Student: An arginine on a cysteine-bearing loop stands out at this site, meeting a glutamate from a two-helix minibinder of 64 residues. The target is a Caenorhabditis CULT domain-containing protein, possibly just one domain.

Target: MWFLLLLACFLNVNARHVGEILCRQCGASLTRQSELINITGVDRNQLQYEYDFPLAGKTTKVHVLTNPEGHKFHVFGAKTAHLHFHGTPQSQATWYPGYKWTICLCRSCSRHMGWYFEPEKTTELDEEKKSFIGLVLENVITADYVDTLTKVPDF

Starting design: SPDPNTPAGRRALKEIARVRLKFLLRKLGQAEAKLEKSDSPKKKEKLAEVRQIMAGFKKRLAKL

Computed backbone of the complex, before any changes:
Amino acid sequence: MWFLLLLACFLNVNARHVGEILCRQCGASLTRQSELINITGVDRNQLQYEYDFPLAGKTTKVHVLTNPEGHKFHVFGAKTAHLHFHGTPQSQATWYPGYKWTICLCRSCSRHMGWYFEPEKTTELDEEKKSFIGLVLENVITADYVDTLTKVPDF
Amino acid sequence: SPDPNTPAGRRALKEIARVRLKFLLRKLGQAEAKLEKSDSPKKKEKLAEVRQIMAGFKKRLAKL
Repeated sequence: MWFLLLLACFLNVNARHVGEILCRQCGASLTRQSELINITGVDRNQLQYEYDFPLAGKTTKVHVLTNPEGHKFHVFGAKTAHLHFHGTPQSQATWYPGYKWTICLCRSCSRHMGWYFEPEKTTELDEEKKSFIGLVLENVITADYVDTLTKVPDF
Repeated sequence: SPDPNTPAGRRALKEIARVRLKFLLRKLGQAEAKLEKSDSPKKKEKLAEVRQIMAGFKKRLAKL
């Protein structure tokens, strides 16, 4: 009887960590699987390609985008995240028309994590636009990814 | 979910983070040990990645 309670306790601890999206550099919690969204409204002329990615057990759309300096980013969406907003909002070269962006850093280690996108509010043409976070896939880590590191591939 | 606007909530969030980092560091240590014994052509690259992640996680854990 008590060994079944110990097993259930172990399974609950693992489930508690599985949904977390962490800073790859320091492990600070950024957001959770339940906060993940598929970003809409990307500028199709700036989008190189997109794909679906299983992130923390949730299939999530990833946009591949390039900034004016030529840096490529794999961007996924969240409703909210624990981030430090750096600087003032900018509209220049936005990937999402009608949105201004603010650089987002890890609150613990200041690693660049992505951008906060919010409507410009210069008109009321689309009051259904909601703010969102675009996160850099290469700069996060999940428990699922850590598990893949324990599996050394045979060649 | 612990309330981040209260001292008790912030303490609980730190403890949750500590438990998570210890769990992940244990898993990373297992991956490191397996990679050290491996003949994989990507061994050196993957070991460097694992060790860099572990170093960052240990640094944060020490501050919690």

Tutor: Every structure and binding effect here is computed, not measured.

Student: Binder Arg20, in the first helix, lies against target His17, Glu20 and Leu22. Is R20L an upgrade?

Tutor: More of a predicted sidegrade, so the starting design stays. Leucine reaches the same residues, suggesting that the positive charge contributes little.

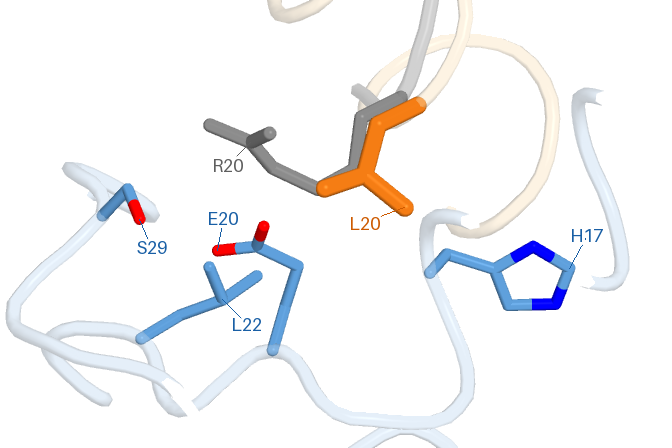
R20L near target His17, Glu20 and Leu22, with the old side chain gray, the new one orange and the target blue. These views use one predicted model apiece and draw its polar contacts as dashes; the description keeps to bonds found in a majority of the models.

Student: In the second helix, Glu49 salt-bridges target Arg24 and hydrogen-bonds Tyr145, Val50 touches target Leu149, and Arg60 meets target Cys26 and Ala28. Which way does affinity move with E49Q/V50L/R60N?

Tutor: Sharply downward, as predicted. Gln49 loses both polar links and Leu50 only grazes its partner. Asn60 hydrogen-bonds target Ser108 and the Cys26 backbone, apparently without compensating.

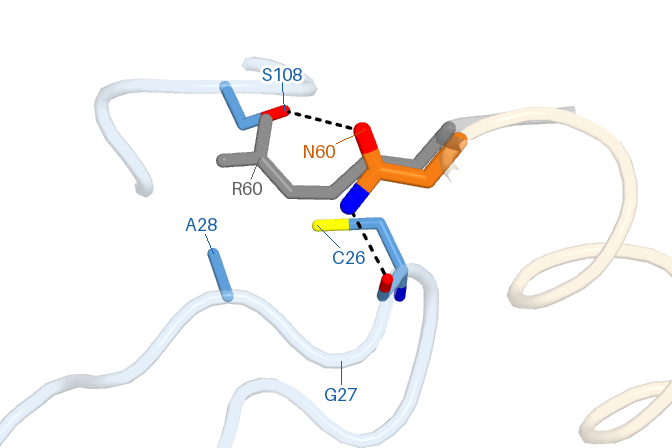
R60N beside target Cys26, Ala28 and Ser108.

Student: Binder Ala31 touches target Thr150, and Ser40, in the connecting loop, touches target Val152. Is A31S/S40D/E49Q a gain, a loss or neutral?

Tutor: A large predicted loss. Ser31 hydrogen-bonds the target's Val146 backbone, while Asp40 has no lasting contact. Gln49 holds target Tyr145 but lacks the salt bridge, making the missing charge a suspect.

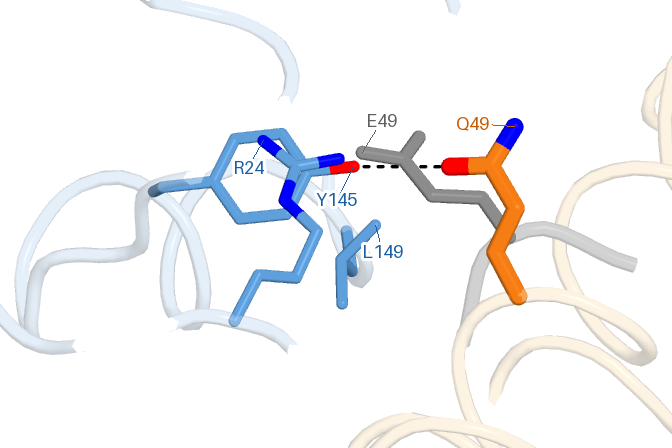
E49Q beside target Arg24 and Tyr145.

Student: Binder Leu13 has no steady partner, and Val19 brushes target His17. Is L13A/V19A/E49D stronger or weaker than the best design so far?

Tutor: Weaker, by prediction. Asp49 preserves both polar links and the alanines change little, so the contacts don't explain it.

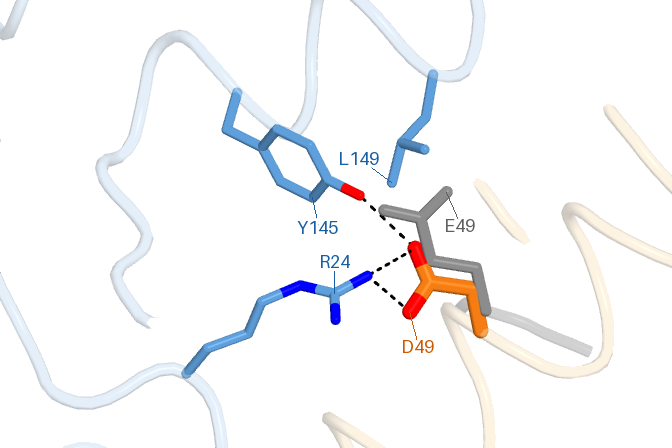
E49D beside target Arg24 and Tyr145.

Student: Binder Leu28 rests against target Val146. Does L28T retain, exceed or fall short of the current binding?

Tutor: It is predicted to fall far short, with no reliable placement on the target. A short, polar threonine probably covers that greasy valine poorly.

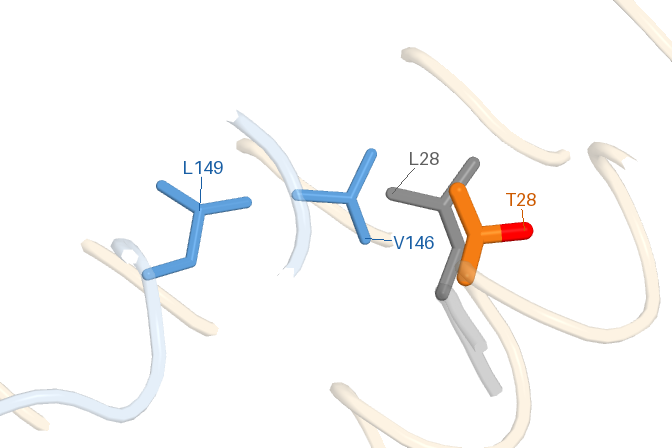
L28T near target Val146 and Leu149.

Student: Binder Ile16 skims target Arg16, Ser38 skims target Val152, and Arg20 has its original partners. Is I16E/R20H/S38Q an upgrade?

Tutor: Yes, a predicted upgrade, and now the best design so far. His20 hydrogen-bonds target His17 and touches Arg16 and Glu20. Gln38 bonds to the target's Thr150 backbone, while Glu16 remains peripheral. The new hydrogen bonds may help, though no substitution can be credited separately.

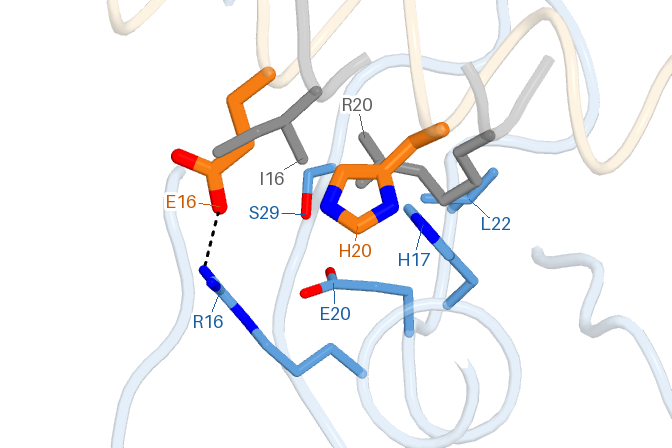
R20H and I16E near target Arg16, His17 and Glu20.

Student: Besides His20's contacts, Ala31 now grazes target Val146 and Thr150, and Phe57 covers target Leu22, Cys26, Gly27 and Ile141. Where does affinity go with H20R/A31D/F57L?

Tutor: Steeply downward in the prediction, and the binding position becomes uncertain. Arginine was tolerated before, so I suspect the charge near target Val146 or the lost ring at binder position 57.

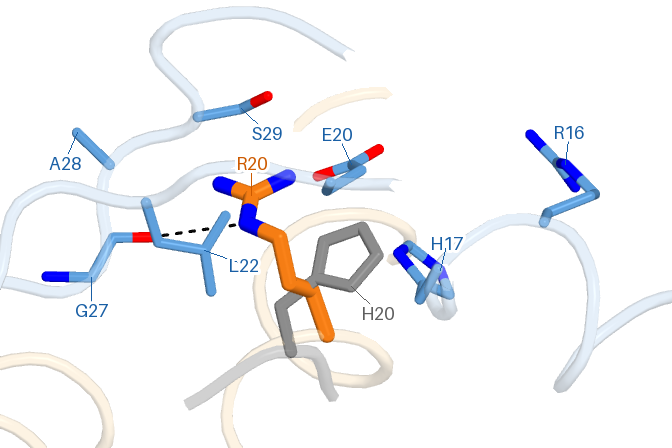
H20R near target Arg16, His17 and Glu20.

Student: Binder Leu35 brushes target Leu149 and Thr150, Ile53 contacts target Arg24 and Ile141, and Arg60 still meets target Cys26 and Ala28. How would you label L35F/I53K/R60M?

Tutor: A heavy predicted loss, without a trustworthy arrangement. Lysine could be repelled by target Arg24, although any of the three might contribute.

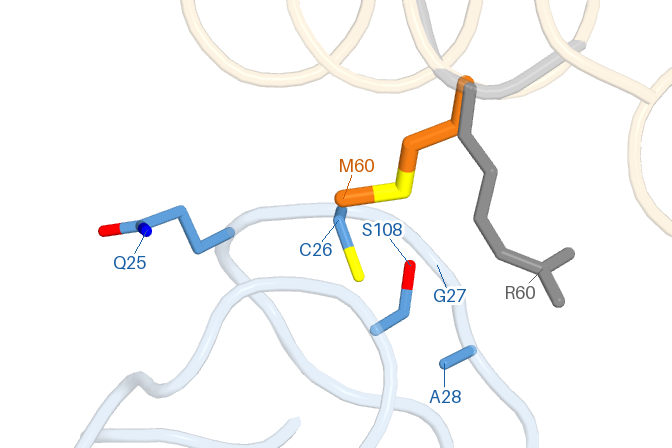
R60M, laid onto the earlier design's pose, near target Cys26 and Ala28.

Student: Binder Leu24 lies against target Leu22 and Ala143, while Glu49 and Ile53 both contact target Arg24. Is L24A/E49T/I53L stronger or weaker?

Tutor: Much weaker, as modelled, with no dependable docking. Shrinking a hydrophobic side chain and removing the acid could both hurt.

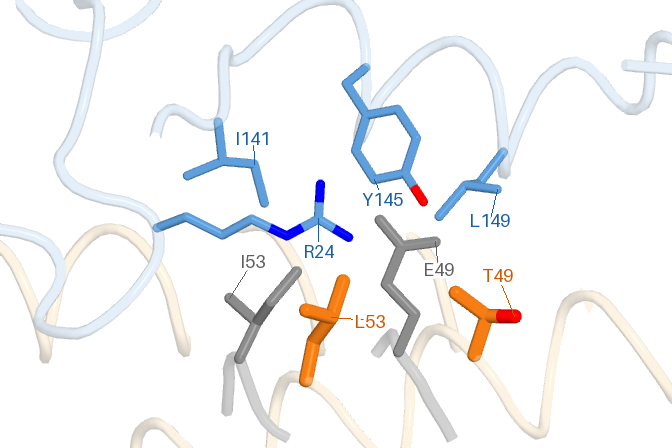
I53L and E49T near target Arg24, Ile141 and Tyr145.

Student: Binder Glu49 still links target Arg24 and Tyr145. Does E49N alone retain, exceed or fall short of the best design so far?

Tutor: It falls far short in the prediction. Asparagine keeps the hydrogen bond to target Tyr145 but loses the salt bridge. Charge probably matters, as the glutamine variants suggested, though shorter reach may too.

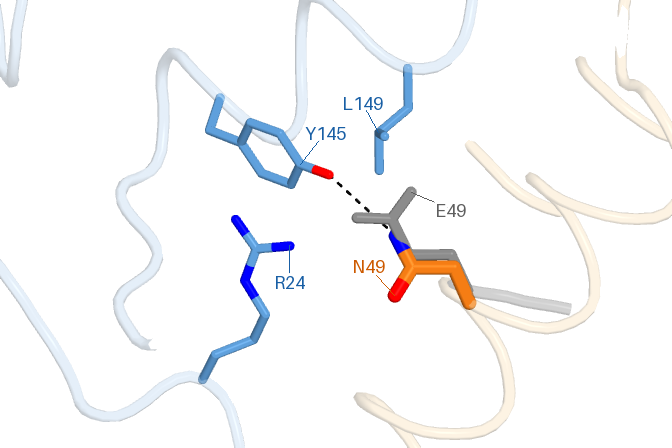
E49N beside target Arg24 and Tyr145.

Student: Binder Ala31 makes only light contact with target Val146 and Thr150. Is A31Q an upgrade?

Tutor: No, a predicted downgrade. Glutamine touches both more fully, but Phe57 loses target Leu22 and Glu49 sits less snugly against target Tyr145. Extra bulk may disturb the fit elsewhere.

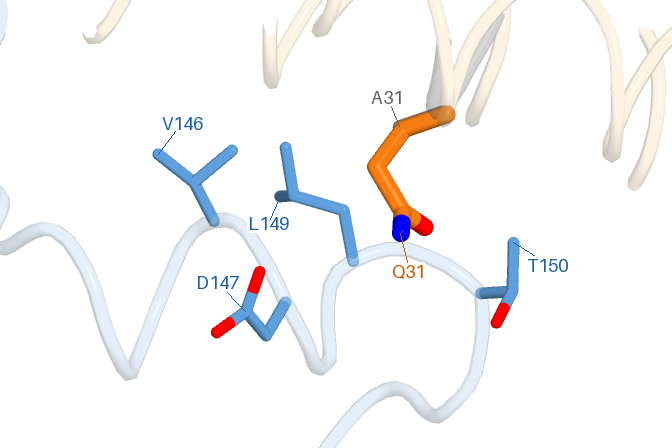
A31Q beside target Val146 and Thr150.

Student: Binder His20 contacts target Arg16, His17 and Glu20, hydrogen-bonding the histidine. Which way does affinity move with H20F?

Tutor: Upward, by prediction, making this the best design so far. The binder shifts, setting Phe20 against target Asn14, His17 and Val18, while Glu16 engages target Val13 and His17. Some other first-helix contacts disappear. A broad, nonpolar ring seems to suit this target helix.

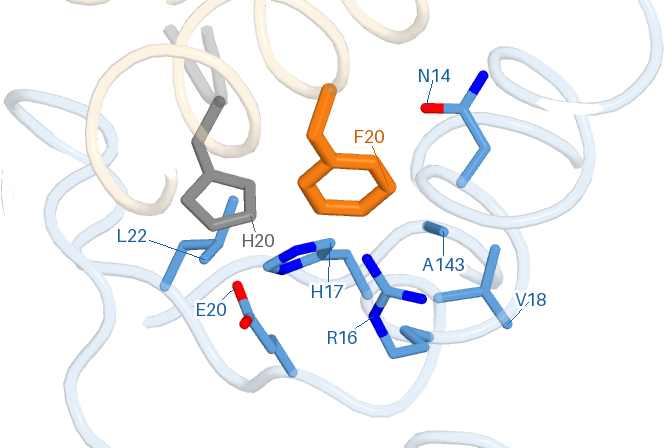
H20F among target Asn14, His17 and Val18.

Student: Alongside Phe20's contacts, binder Glu16 salt-bridges target Arg16 and hydrogen-bonds His17, and Leu21 brushes target Gly27. Is E16Y/F20I/L21T a gain, a loss or neutral?

Tutor: A large predicted loss. Tyr16 bonds instead to target Glu20 and Arg32, Ile20 falls back to target His17, Glu20 and Leu22, and Thr21 lacks a steady partner. Losing the ring and salt bridge together plausibly undoes the shifted fit.

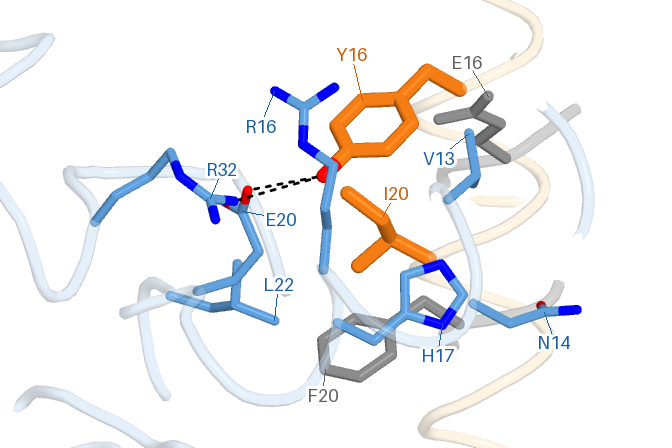
F20I and E16Y near target Arg16, His17, Glu20 and Arg32.

Student: Binder Phe57 covers target Cys26, Gly27 and Ile141. Is F57L by itself stronger or weaker?

Tutor: Far weaker, as computed. Leucine loses the isoleucine and scarcely reaches the other two. Glycine leaves the target's backbone exposed, which a flat ring probably covers better.

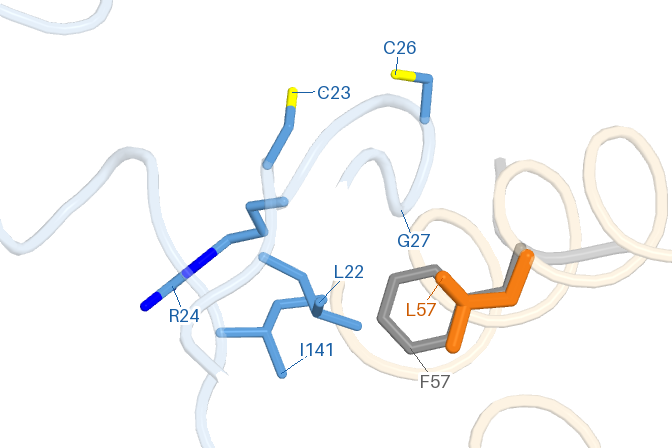
F57L near target Cys26, Gly27 and Ile141.

Student: With Phe57 still over that patch, does F57S retain, exceed or fall short of its binding?

Tutor: It is predicted to fall far short, and no convincing complex emerges. Small, polar serine presumably leaves the patch bare.

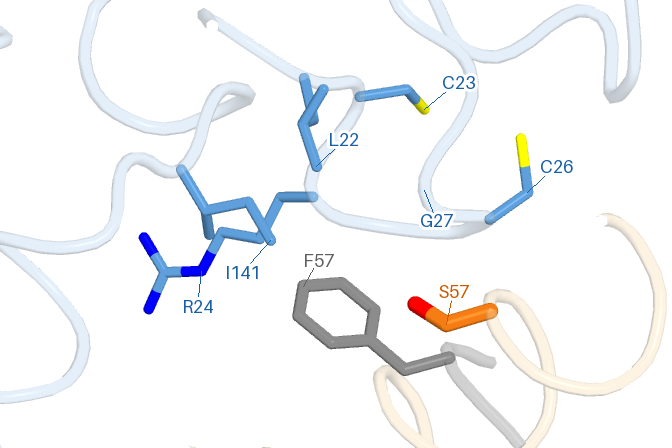
F57S near target Cys26, Gly27 and Ile141.

Student: Binder Arg60 lies along target Cys26, Gly27 and Ala28. Is R60Q an upgrade?

Tutor: No, a major predicted downgrade, with the placement unresolved. Arginine had no salt bridge here, so its long reach along the loop may be what counts.

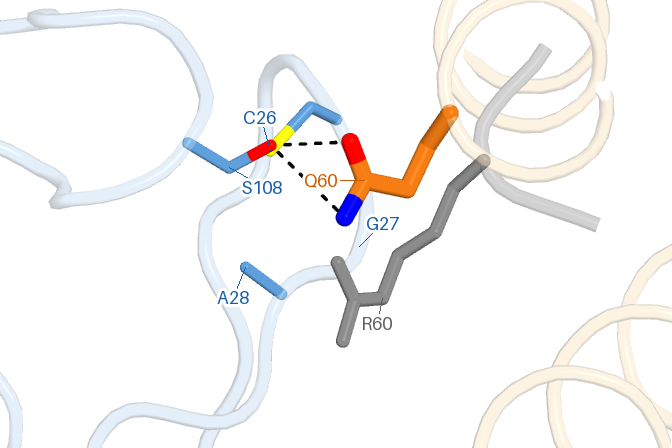
R60Q near target Cys26, Gly27 and Ala28.

Student: Binder Leu24 touches target Ala143 and Val146, Lys27 salt-bridges target Asp147, and Ala31 meets target Leu149 and Thr150. Where does affinity go with L24V/K27Q/A31F?

Tutor: Far downward, by prediction, with no reliable binding position. A shorter hydrophobe, a lost charge and crowding at binder position 31 are all plausible causes.

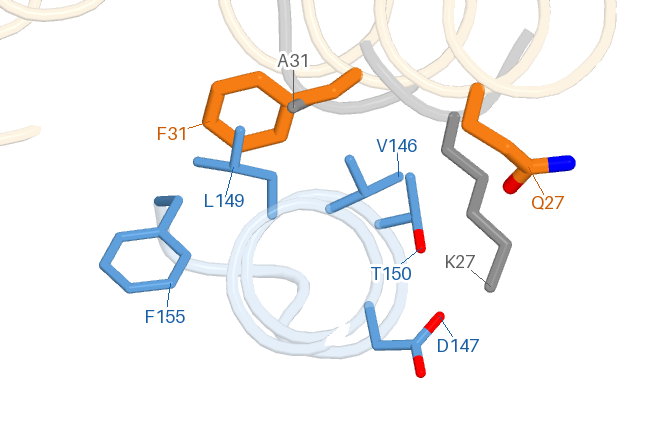
K27Q and A31F near target Val146, Asp147, Leu149 and Thr150.

Student: Which design comes out best overall?

Tutor: The one carrying I16E/R20F/S38Q. Its predicted binding is far better than the start's, and its interface is modelled with confidence.

Final design: SPDPNTPAGRRALKEEARVFLKFLLRKLGQAEAKLEKQDSPKKKEKLAEVRQIMAGFKKRLAKL

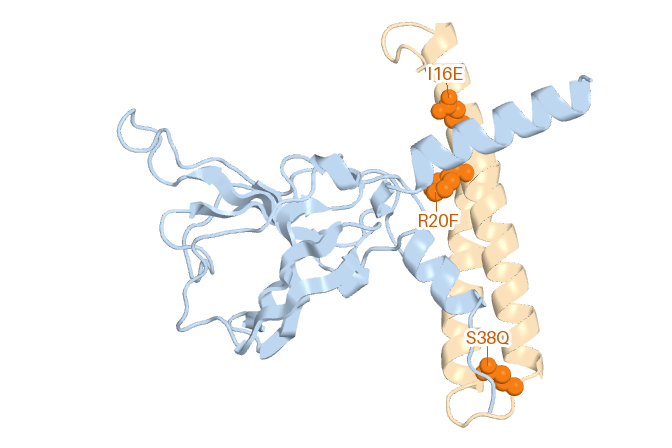
The final complex, with the target pale blue, the binder pale orange and side chains that differ from the start as orange spheres.

Student: What does this target want from a binder?

Tutor: The predictions favor phenylalanine at binder position 20, against the target helix around His17, and at 57, over target Cys26 and Gly27. They also favor Leu28 against target Val146, Glu49 paired with target Arg24 and Tyr145, a long Arg60 along the target loop, and a small Ala31.

Binder Glu16 and Lys27 add modelled salt bridges, Gln38 reaches the target's backbone, and Leu24 and Ile53 supply hydrophobic contact, but these five were only changed in combination.

The predictions argue against neutralizing binder position 49, shortening 28, 57 or 60, or enlarging 31, even when the replacement offers a new contact.